# A nanobody at the surface of eIF4E type 2

The starting design was a nanobody set against metazoan eukaryotic translation initiation factor 4E type 2, an mRNA cap-binding protein. CDR3 lay across an aromatic patch and reached a basic one, with CDR1, CDR2 and the framework alongside.

Target: VSIEFSLKDDDSGDHDQDQVTPSSQQMVVPGAGEHPLQYNYTFWYSRRTPGRPASTQSYEQNIKQIGSFASVEQFWRFYSHMIRPGDLTGHSDFHLFKEGIKPMWEDDANKMGGKWIIRLRKGLASRCWENLILAMLGEQFMVGEEICGAVVSVRFQEDIISIWNKTASDQATTARIRDTLRRVLNLPPNTIMEYKTHTDSIKYSSFRFTYTVHDNKSS

Starting nanobody: EVQLVESGGGLVQPGGSLRLSCAASGVNLSGAPKGWFRQAPGKGREFVATHSIFDGEARTNYADSVKGRFTISRDNAGNSVYLQMNSLRAEDTAVYYCLFSPYFYLNDDREYNYWGQGTQVTVSS

The predicted pose of the binder on its target:
């Protein structure tokens, strides 16, 4: 049964939503005849009201777990019914993380890590998000267990995608992730890709590693 | 409006202790990341400690340079976060800034972080 949680919630609508499978006690497994993924993954959704004081709403109410999947078939069952990033409104985010890794920088898997960040003009997020998550599920990054998850953020003047890895200081790993992103995202010329440690995302001082995508495909 | 007001800084001898406080108003500090950064003269801001709660699980993180000496905590009743600093050393001298980051995922870092004005900690004999 499909779950269309994040964008079809209506304050006046029916709240009969399927329970999300808990990741701690009962792992999602591939169904009979399904094609297993290398890892289980969990989709999350978050939404904010810009300009509204945070004090009027519980912090945890801003992020919801959509569901977990273990196979190609289960992935498409979720994804084919999710609203695409380009159709989201407000400050909305989708998060796709390996099961057991929470989409927060303080998680044990993320706390020494960082992310490649790509800022996109409006109109590109849906295609770029899809290409990114398919590459992640298909293990295209070739960096062992370093990938933690990916995030797409819809904002007023631009959209942002990122991919998170465990070890920010591992330059060989971060470079391989960058190169794979360039190959799979088919980004416009001169798109800037920026790597930040998660603690740098909290502050603006420290190391940055920036890469520009060129029109020339020789790199 | 969101305000973070630090207090508890001062002059202390090496080996001494201080307790920093950060009182928040205009925001609910519930489970979102909150904590402390510091800035010594001539250096950039340095991570010190954070506390968050997600899905009922508390998480604390410390910079290696302060592990075992500093303890972050919160006061549910007062909407405050604290930093207990023990066994202070000269290299701990810095302005300490309270941080509140209302979004765990930090994908758009331009929009979210709230900082206090800072409180000076000086460790000197």
């Amino acid at each position: 049964v499909s779950i269309e949680f994040s964008l079809k919630d209506d304050d006046s609508g029916d709240h009969d939503q399927d329970q999300v499978t808990p990741s701690s006690q009962q792992m999602v497994v591939p169904g009979a005849g399904e094609h297993p993924l290398q890892y289980n993954y969990t989709f999350w959704y978050s939404r904010r009201t810009p300009g509204r004081p945070a004090s009027t709403q519980s912090y945890e109410q801003n992020i919801k777990q959509i569901g977990s999947f273990a196979s190609v078939e289960q992935f498409w069952r979720f994804y084919s019914h999710m609203i695409r990033p380009g159709d989201l409104t407000g400050h909305s985010d989708f998060h796709l993380f390996k099961e057991g890794i929470k989409p927060m920088w303080e998680d044990d898997a993320n706390k020494m890590g960082g992310k490649w960040i790509i800022r996109l003009r409006k109109g590109l997020a849906s295609r770029c998000w899809e290409n990114l998550i398919l590459a992640m599920l298909g293990e295209q990054f070739m960096v062992g267990e370093e990938i933690c998850g990916a995030v797409v953020s819809v904002r007023f003047q631009e959209d942002i995608i990122s991919i998170w890895n465990k070890t920010a200081s591992d330059q060989a790993t971060t470079a391989r992730i960058r190169d794979t992103l360039r190959r799979v995202l088919n980004l416009p010329p001169n798109t800037i890709m920026e790597y930040k440690t998660h603690t740098d995302s909290i502050k603006y001082s420290s190391f940055r590693f920036t890469y520009t995508v060129h029109d020339n495909k020789s790199s | 409006e969101v305000q973070l007001v630090e207090s508890g800084g001062g002059l202390v001898q090496p080996g001494g202790s201080l307790r920093l406080s950060c009182a928040a108003s205009g925001v609910n500090l519930s489970g979102a990341p909150k904590g402390w950064f510091r800035q010594a003269p001539g250096k950039g801001r340095e991570f010190v400690a954070t506390h968050s709660i997600f899905d009922g699980e508390a998480r604390t993180n410390y910079a290696d340079s302060v592990k075992g000496r500093f303890t972050i905590s919160r006061d549910n009743a007062g909407n405050s976060v604290y930093l207990q600093m023990n066994s202070l050393r000269a290299e701990d001298t810095a302005v300490y800034y309270c941080l509140f980051s209302p979004y765990f995922y930090l994908n758009d870092d331009r929009e979210y972080n709230y900082w206090g004005q800072g409180t000076q900690v000086t460790v000197s004999s």

Numbering is sequential along each chain, with no antibody scheme. All structures and binding changes here were computed, not measured. Each mutant was built on, and compared with, the best design so far, called the incumbent.

## CDR3 and its neighboring loops

Pairing F104L with L106W in CDR3 reduced predicted binding. Binder Phe104 had rested on target Tyr59 and Met104, and binder Leu106 on target Trp105 and Ile202. The mutant could not be placed reliably, so lost aromatic packing and crowding by tryptophan are only possible explanations.

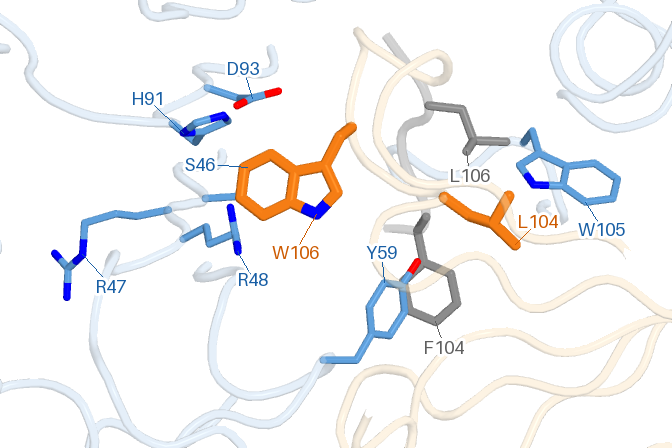
L106W and F104L near target Tyr59, Asp93 and Trp105, with old side chains gray, new ones orange and target residues blue. Throughout, dashed lines are the polar contacts of just the one model drawn; the discussion ignores those that don't recur across predictions.

The CDR3 edits P102T and Y103M were computed to be unfavorable. Binder Pro102 had only grazed target Tyr59, while binder Tyr103 lay against target Arg48. No dependable pose emerged, but aromatic rings pack well on arginine, and losing that pairing may have mattered.

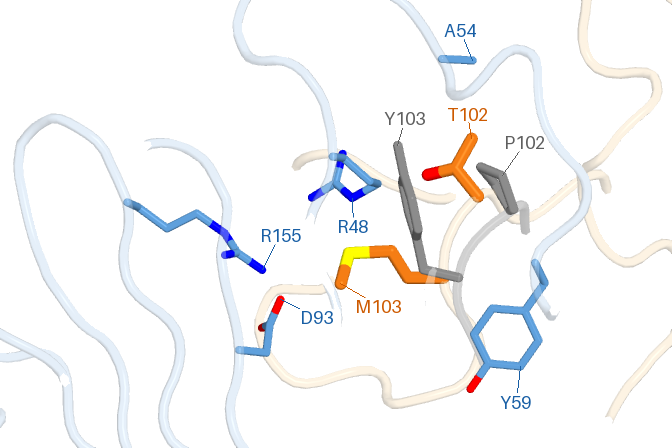
Y103M and P102T beside target Arg48, Ala54 and Tyr59.

Combining S52D in CDR2 with Y103F and D109G in CDR3 was predicted to impair binding severely, leaving the pose uncertain. Glycine could not keep the salt bridges from binder Asp109 to target Arg119 and Lys196. The new binder Asp52 may also have been repelled by target Glu106, which the serine had brushed.

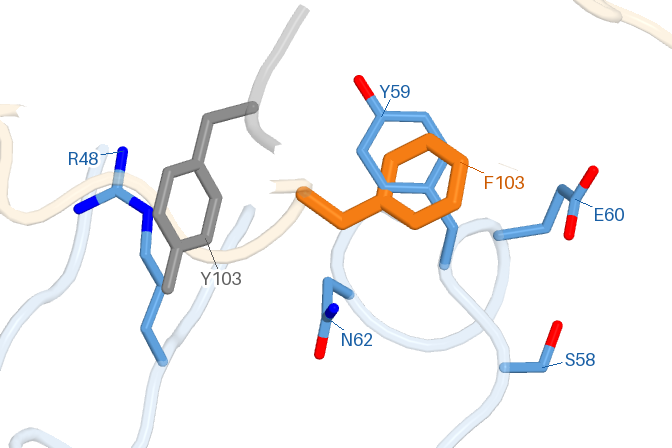
Y103F laid onto the incumbent's pose, near target Arg48, Tyr59 and Asn62.

With P33R, T50D and Y105E, one in each CDR, the predicted effect was negative. Binder Pro33 had contacted target Tyr59 and Glu106, binder Thr50 target Trp105, and binder Tyr105 target Ile63, Asp93 and His95. Charges plausibly suited these packed positions poorly, although the mutant gave no trustworthy structure to check.

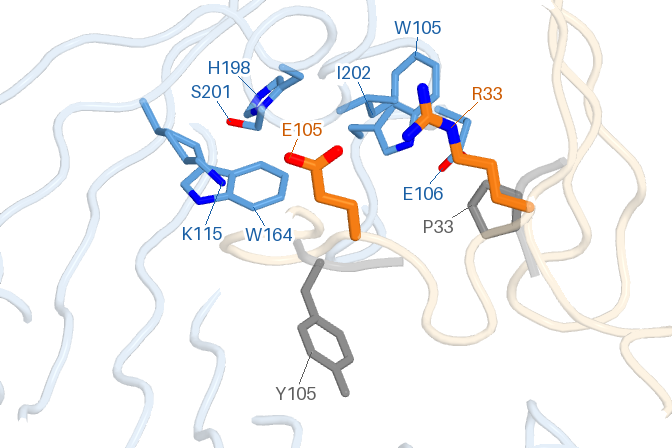
Y105E and P33R overlaid on the incumbent's pose, with target Trp105, Glu106 and Lys115.

G31A in CDR1 plus Y112L in CDR3 lowered predicted binding and gave no clear placement. Binder Gly31 had scarcely met target Tyr59, and binder Tyr112 had no consistent partner, so the contacts do not explain this result.

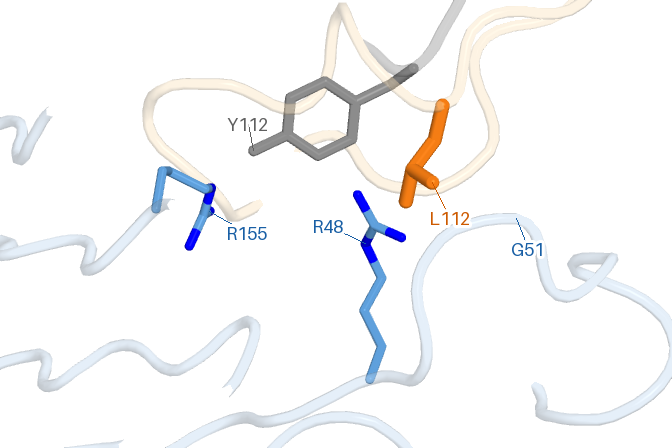
Y112L with target Arg48, Gly51 and Arg155.

S52A in CDR2 with D108F in CDR3 was computed to be strongly unfavorable. Binder Ser52 had only a marginal contact, but binder Asp108 had formed salt bridges with target Arg119 and Arg155. Phenylalanine cannot balance those charges, a plausible cost, though the new pose was unresolved.

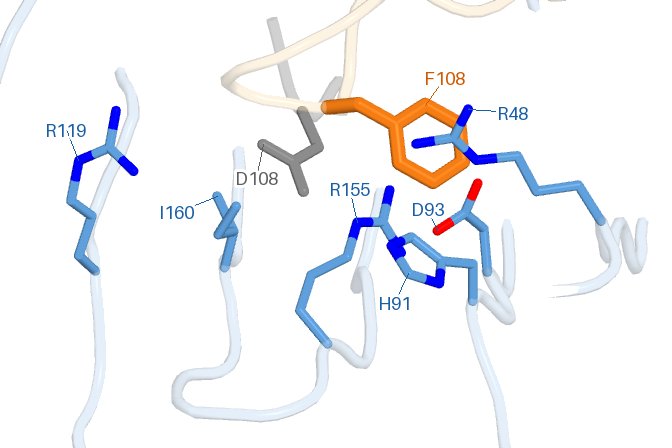
D108F among target Arg119, Arg155 and Ile160.

F104P and Y105F in CDR3 greatly improved predicted binding, and this mutant replaced the starting design as the incumbent. Binder Pro104 kept the packing on target Tyr59 and Met104 and the backbone hydrogen bond to target Trp105. Binder Phe105 stayed on target Ile63 but traded target Asp93 and His95 for Ser46, Tyr59 and Asn62.

The pose shifted too, moving framework Phe37 from target Lys203 onto target Trp105 and Thr199. Proline may have stiffened the loop while removal of the hydroxyl let the ring settle differently, but neither edit was tested alone.

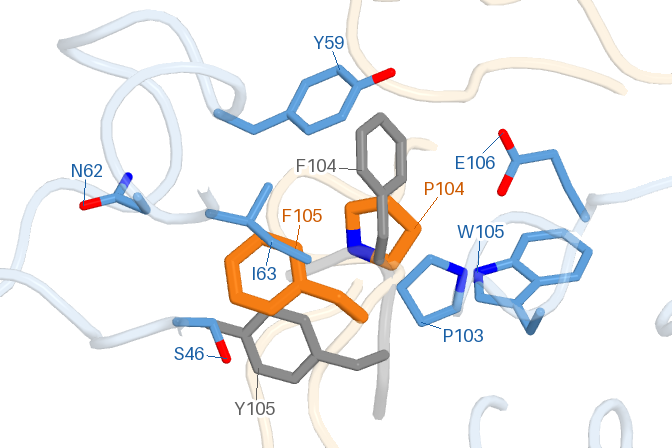
Y105F and F104P with target Ser46, Tyr59, Ile63 and Trp105.

The CDR3 pair L99E and F105I sharply reduced predicted binding. Binder Leu99 had lain on target Trp105 and Ile202, whereas glutamate found no lasting partner. Binder Ile105 touched target Ile63 and Met104 but lacked the ring's reach to target Ser46, Tyr59 and Asn62. Either loss of packing could have contributed.

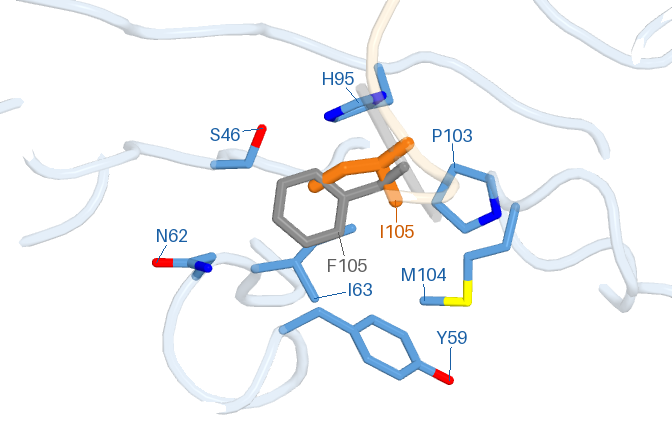
F105I near target Tyr59, Ile63 and Met104.

## The rim and the aromatic patch

For N28S and L29F in CDR1 with P102E in CDR3, the predicted effect was positive, and all three were carried forward. Binder Ser28 skimmed target Ala54 and Ser55, much as asparagine had skimmed the latter, and binder position 29 had no regular partner before or after. Binder Glu102 lightly touched target Ala54 and Tyr59, where proline had packed on Ala54. Framework Arg45 gained packing on target Lys203, but these small changes offer no clear explanation.

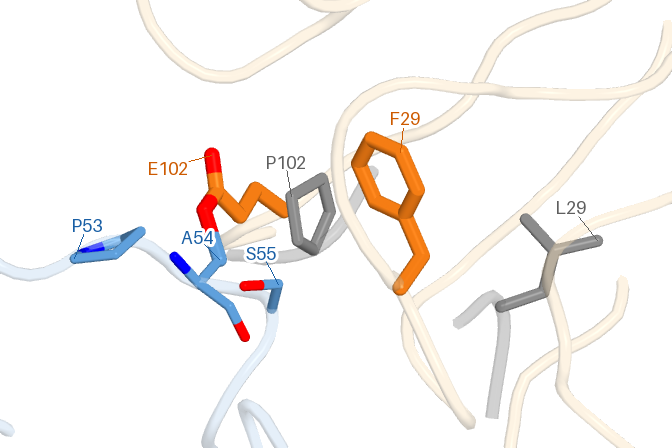
P102E and L29F with target Pro53, Ala54 and Ser55.

T50P and S52G in CDR2, together with P104E in CDR3, were predicted to impair binding greatly. In the incumbent, binder Thr50 sat on target Trp105 and Glu106, binder Ser52 hydrogen-bonded to that glutamate, and binder Pro104 lay on target Tyr59 and Met104. The mutant had no reliable pose. A distorted CDR2, the missing hydroxyl and a charge on a nonpolar patch are all candidate causes.

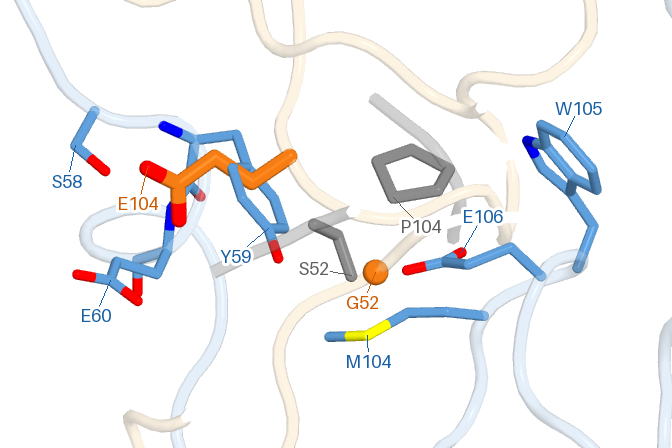
P104E and S52G laid onto the incumbent's pose, beside target Tyr59, Met104 and Glu106.

A32L in CDR1 with F54V in CDR2 was computed to be highly unfavorable, and the complex became uncertain. Binder Phe54 had spanned target Trp44, Tyr59, Glu60, Ile63, Lys102 and Met104, probably too broad a surface for valine. Leucine may also have been too bulky where binder Ala32 met target Tyr59.

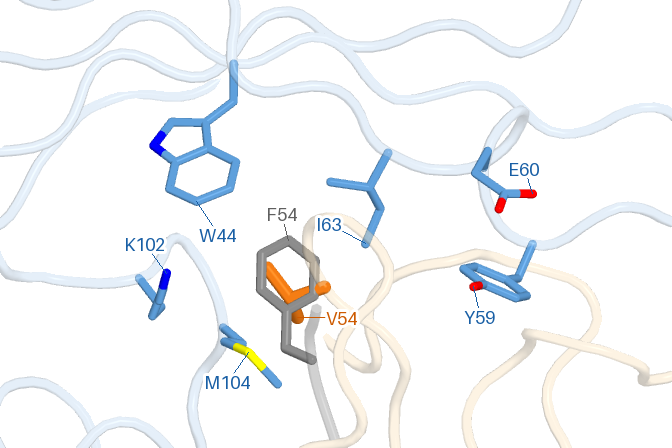
F54V among target Trp44, Tyr59, Ile63 and Met104.

T50A in CDR2 and Y112G in CDR3 improved predicted binding, giving a new incumbent. Binder Ala50 retained threonine's contacts with target Trp105 and Glu106, and binder Pro33 and Phe47 gained packing on that tryptophan. Binder Gly112 gave up tyrosine's packing and hydrogen bond with target Arg48, which now formed a salt bridge with binder Glu111. The smaller residues may have made room for their neighbors, though their separate effects are unknown.

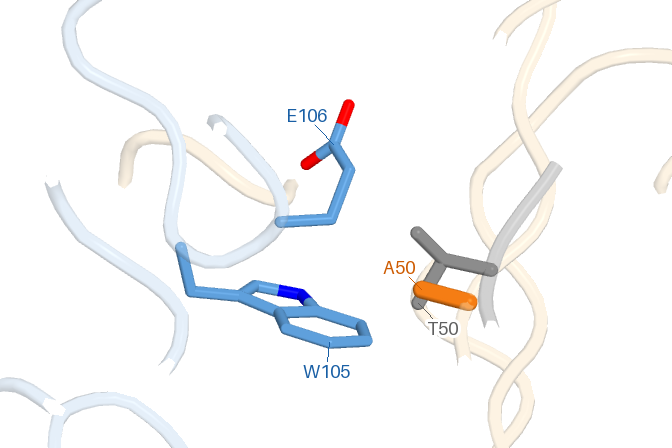
T50A beside target Trp105 and Glu106.

## Polar contacts and packing along CDR2 and CDR3

R59H in CDR2 with E102Y and D109H in CDR3 left predicted binding essentially unchanged, so the incumbent stayed. Binder His59 eased a close approach of positive charges at target Lys102. Binder Tyr102 hydrogen-bonded to the target backbone at Gln57 and Tyr59 instead of Ala54. Binder His109 exchanged a salt bridge with target Lys196 for a hydrogen bond to target Lys115 and packing on Ser201 and Ile202. Gains and losses may have canceled.

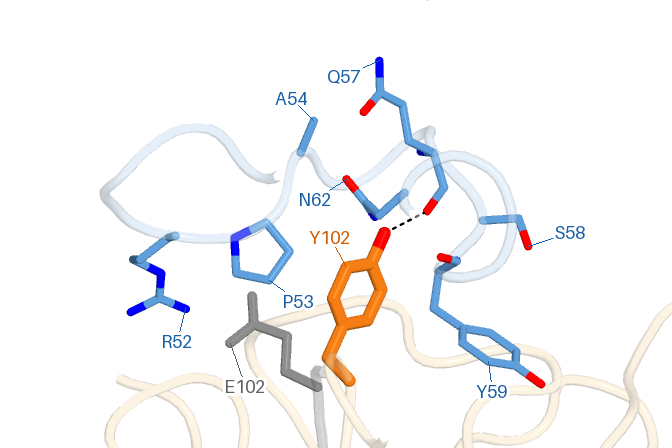
E102Y near target Pro53, Ala54, Gln57 and Tyr59.

With S52Y in CDR2 and Y103F in CDR3, the predicted effect was strongly negative. Binder Tyr52 still touched target Glu106 but lost serine's hydrogen bond, and binder Phe103 kept target Arg48 while losing Ala54. Binder Ala32 and Ile53 also lost their contacts with target Tyr59, suggesting that the neighboring loops were disturbed.

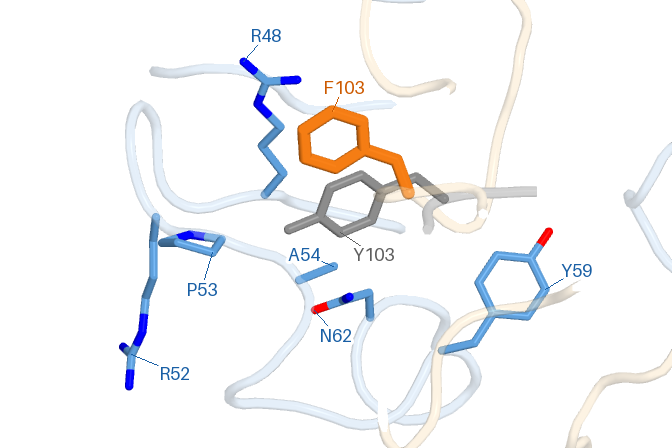
Y103F with target Arg48, Ala54 and Tyr59.

F54K in CDR2 plus E111D in CDR3 reduced predicted binding by a large margin, with no credible placement. Lysine was probably a poor substitute for the ring lying on target Trp44, Tyr59 and Met104, especially beside target Lys102. The shorter aspartate may also have failed to reach target Arg48 and His91, the partners of binder Glu111.

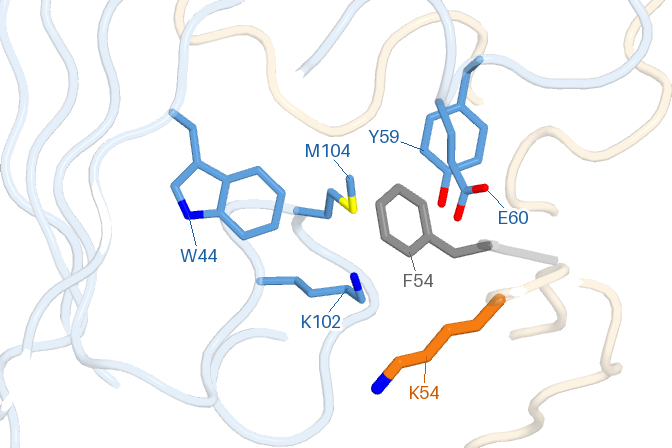
F54K among target Trp44, Tyr59, Lys102 and Met104.

D55K in CDR2 and P104W in CDR3 were predicted to impair binding. Binder Lys55 kept its backbone hydrogen bond to target Glu60 and added a bond to the backbone of target Ile63. Binder Trp104 spread onto target Thr56, Glu60 and Ile63 but lost the backbone hydrogen bond with target Trp105. Binder Ile53 and Phe54 also lost contacts with target Tyr59, so the extra bulk may have cost more than it supplied.

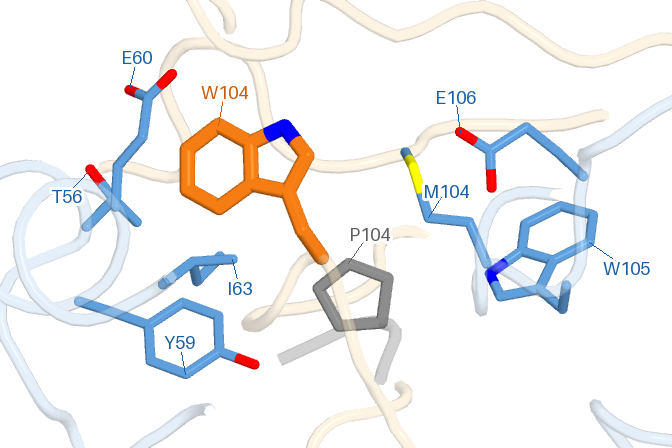
P104W with target Thr56, Tyr59, Met104 and Trp105.

## The interface as a whole

The best design carried N28S, L29F, T50A, P102E, F104P, Y105F and Y112G. Its predicted binding was greatly improved over the start, and its interface was modelled with confidence.

Final nanobody: EVQLVESGGGLVQPGGSLRLSCAASGVSFSGAPKGWFRQAPGKGREFVAAHSIFDGEARTNYADSVKGRFTISRDNAGNSVYLQMNSLRAEDTAVYYCLFSEYPFLNDDREGNYWGQGTQVTVSS

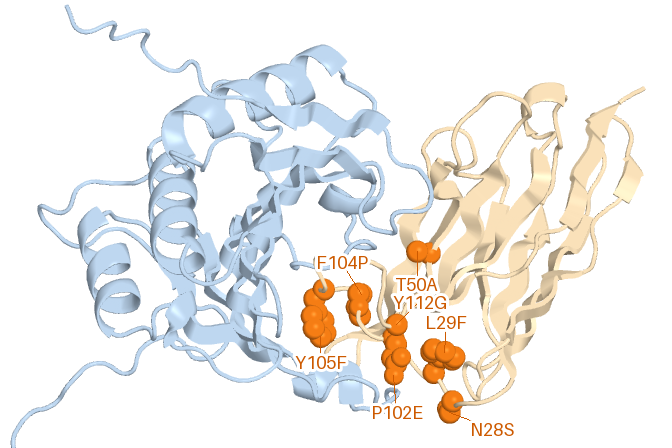
The final complex, with the target pale blue, the binder pale orange and side chains that differ from the start as orange spheres.

Because edits always came in groups, preferences at single positions are inferences. The predictions favored a close fit around target Tyr59, Met104 and Trp105. On the binder, that meant proline at 104 with its backbone hydrogen bond intact, phenylalanines at 54 and 105, leucine at 99, and small side chains at 32 and 50.

Around that core, they favored matched polar partners: binder Ser52 for target Glu106, binder Tyr103 and Glu111 for target Arg48, and binder Asp108 for target Arg155. Binder Asn107, never edited, hydrogen-bonded to target Ser153 and Ser162, while binder positions 59, 102 and 109 tolerated a joint change. The predictions argued against putting charges in the packed core, replacing binder Ser52, shrinking the contacting phenylalanines at 54 and 105, or adding bulk at the expense of backbone hydrogen bonds.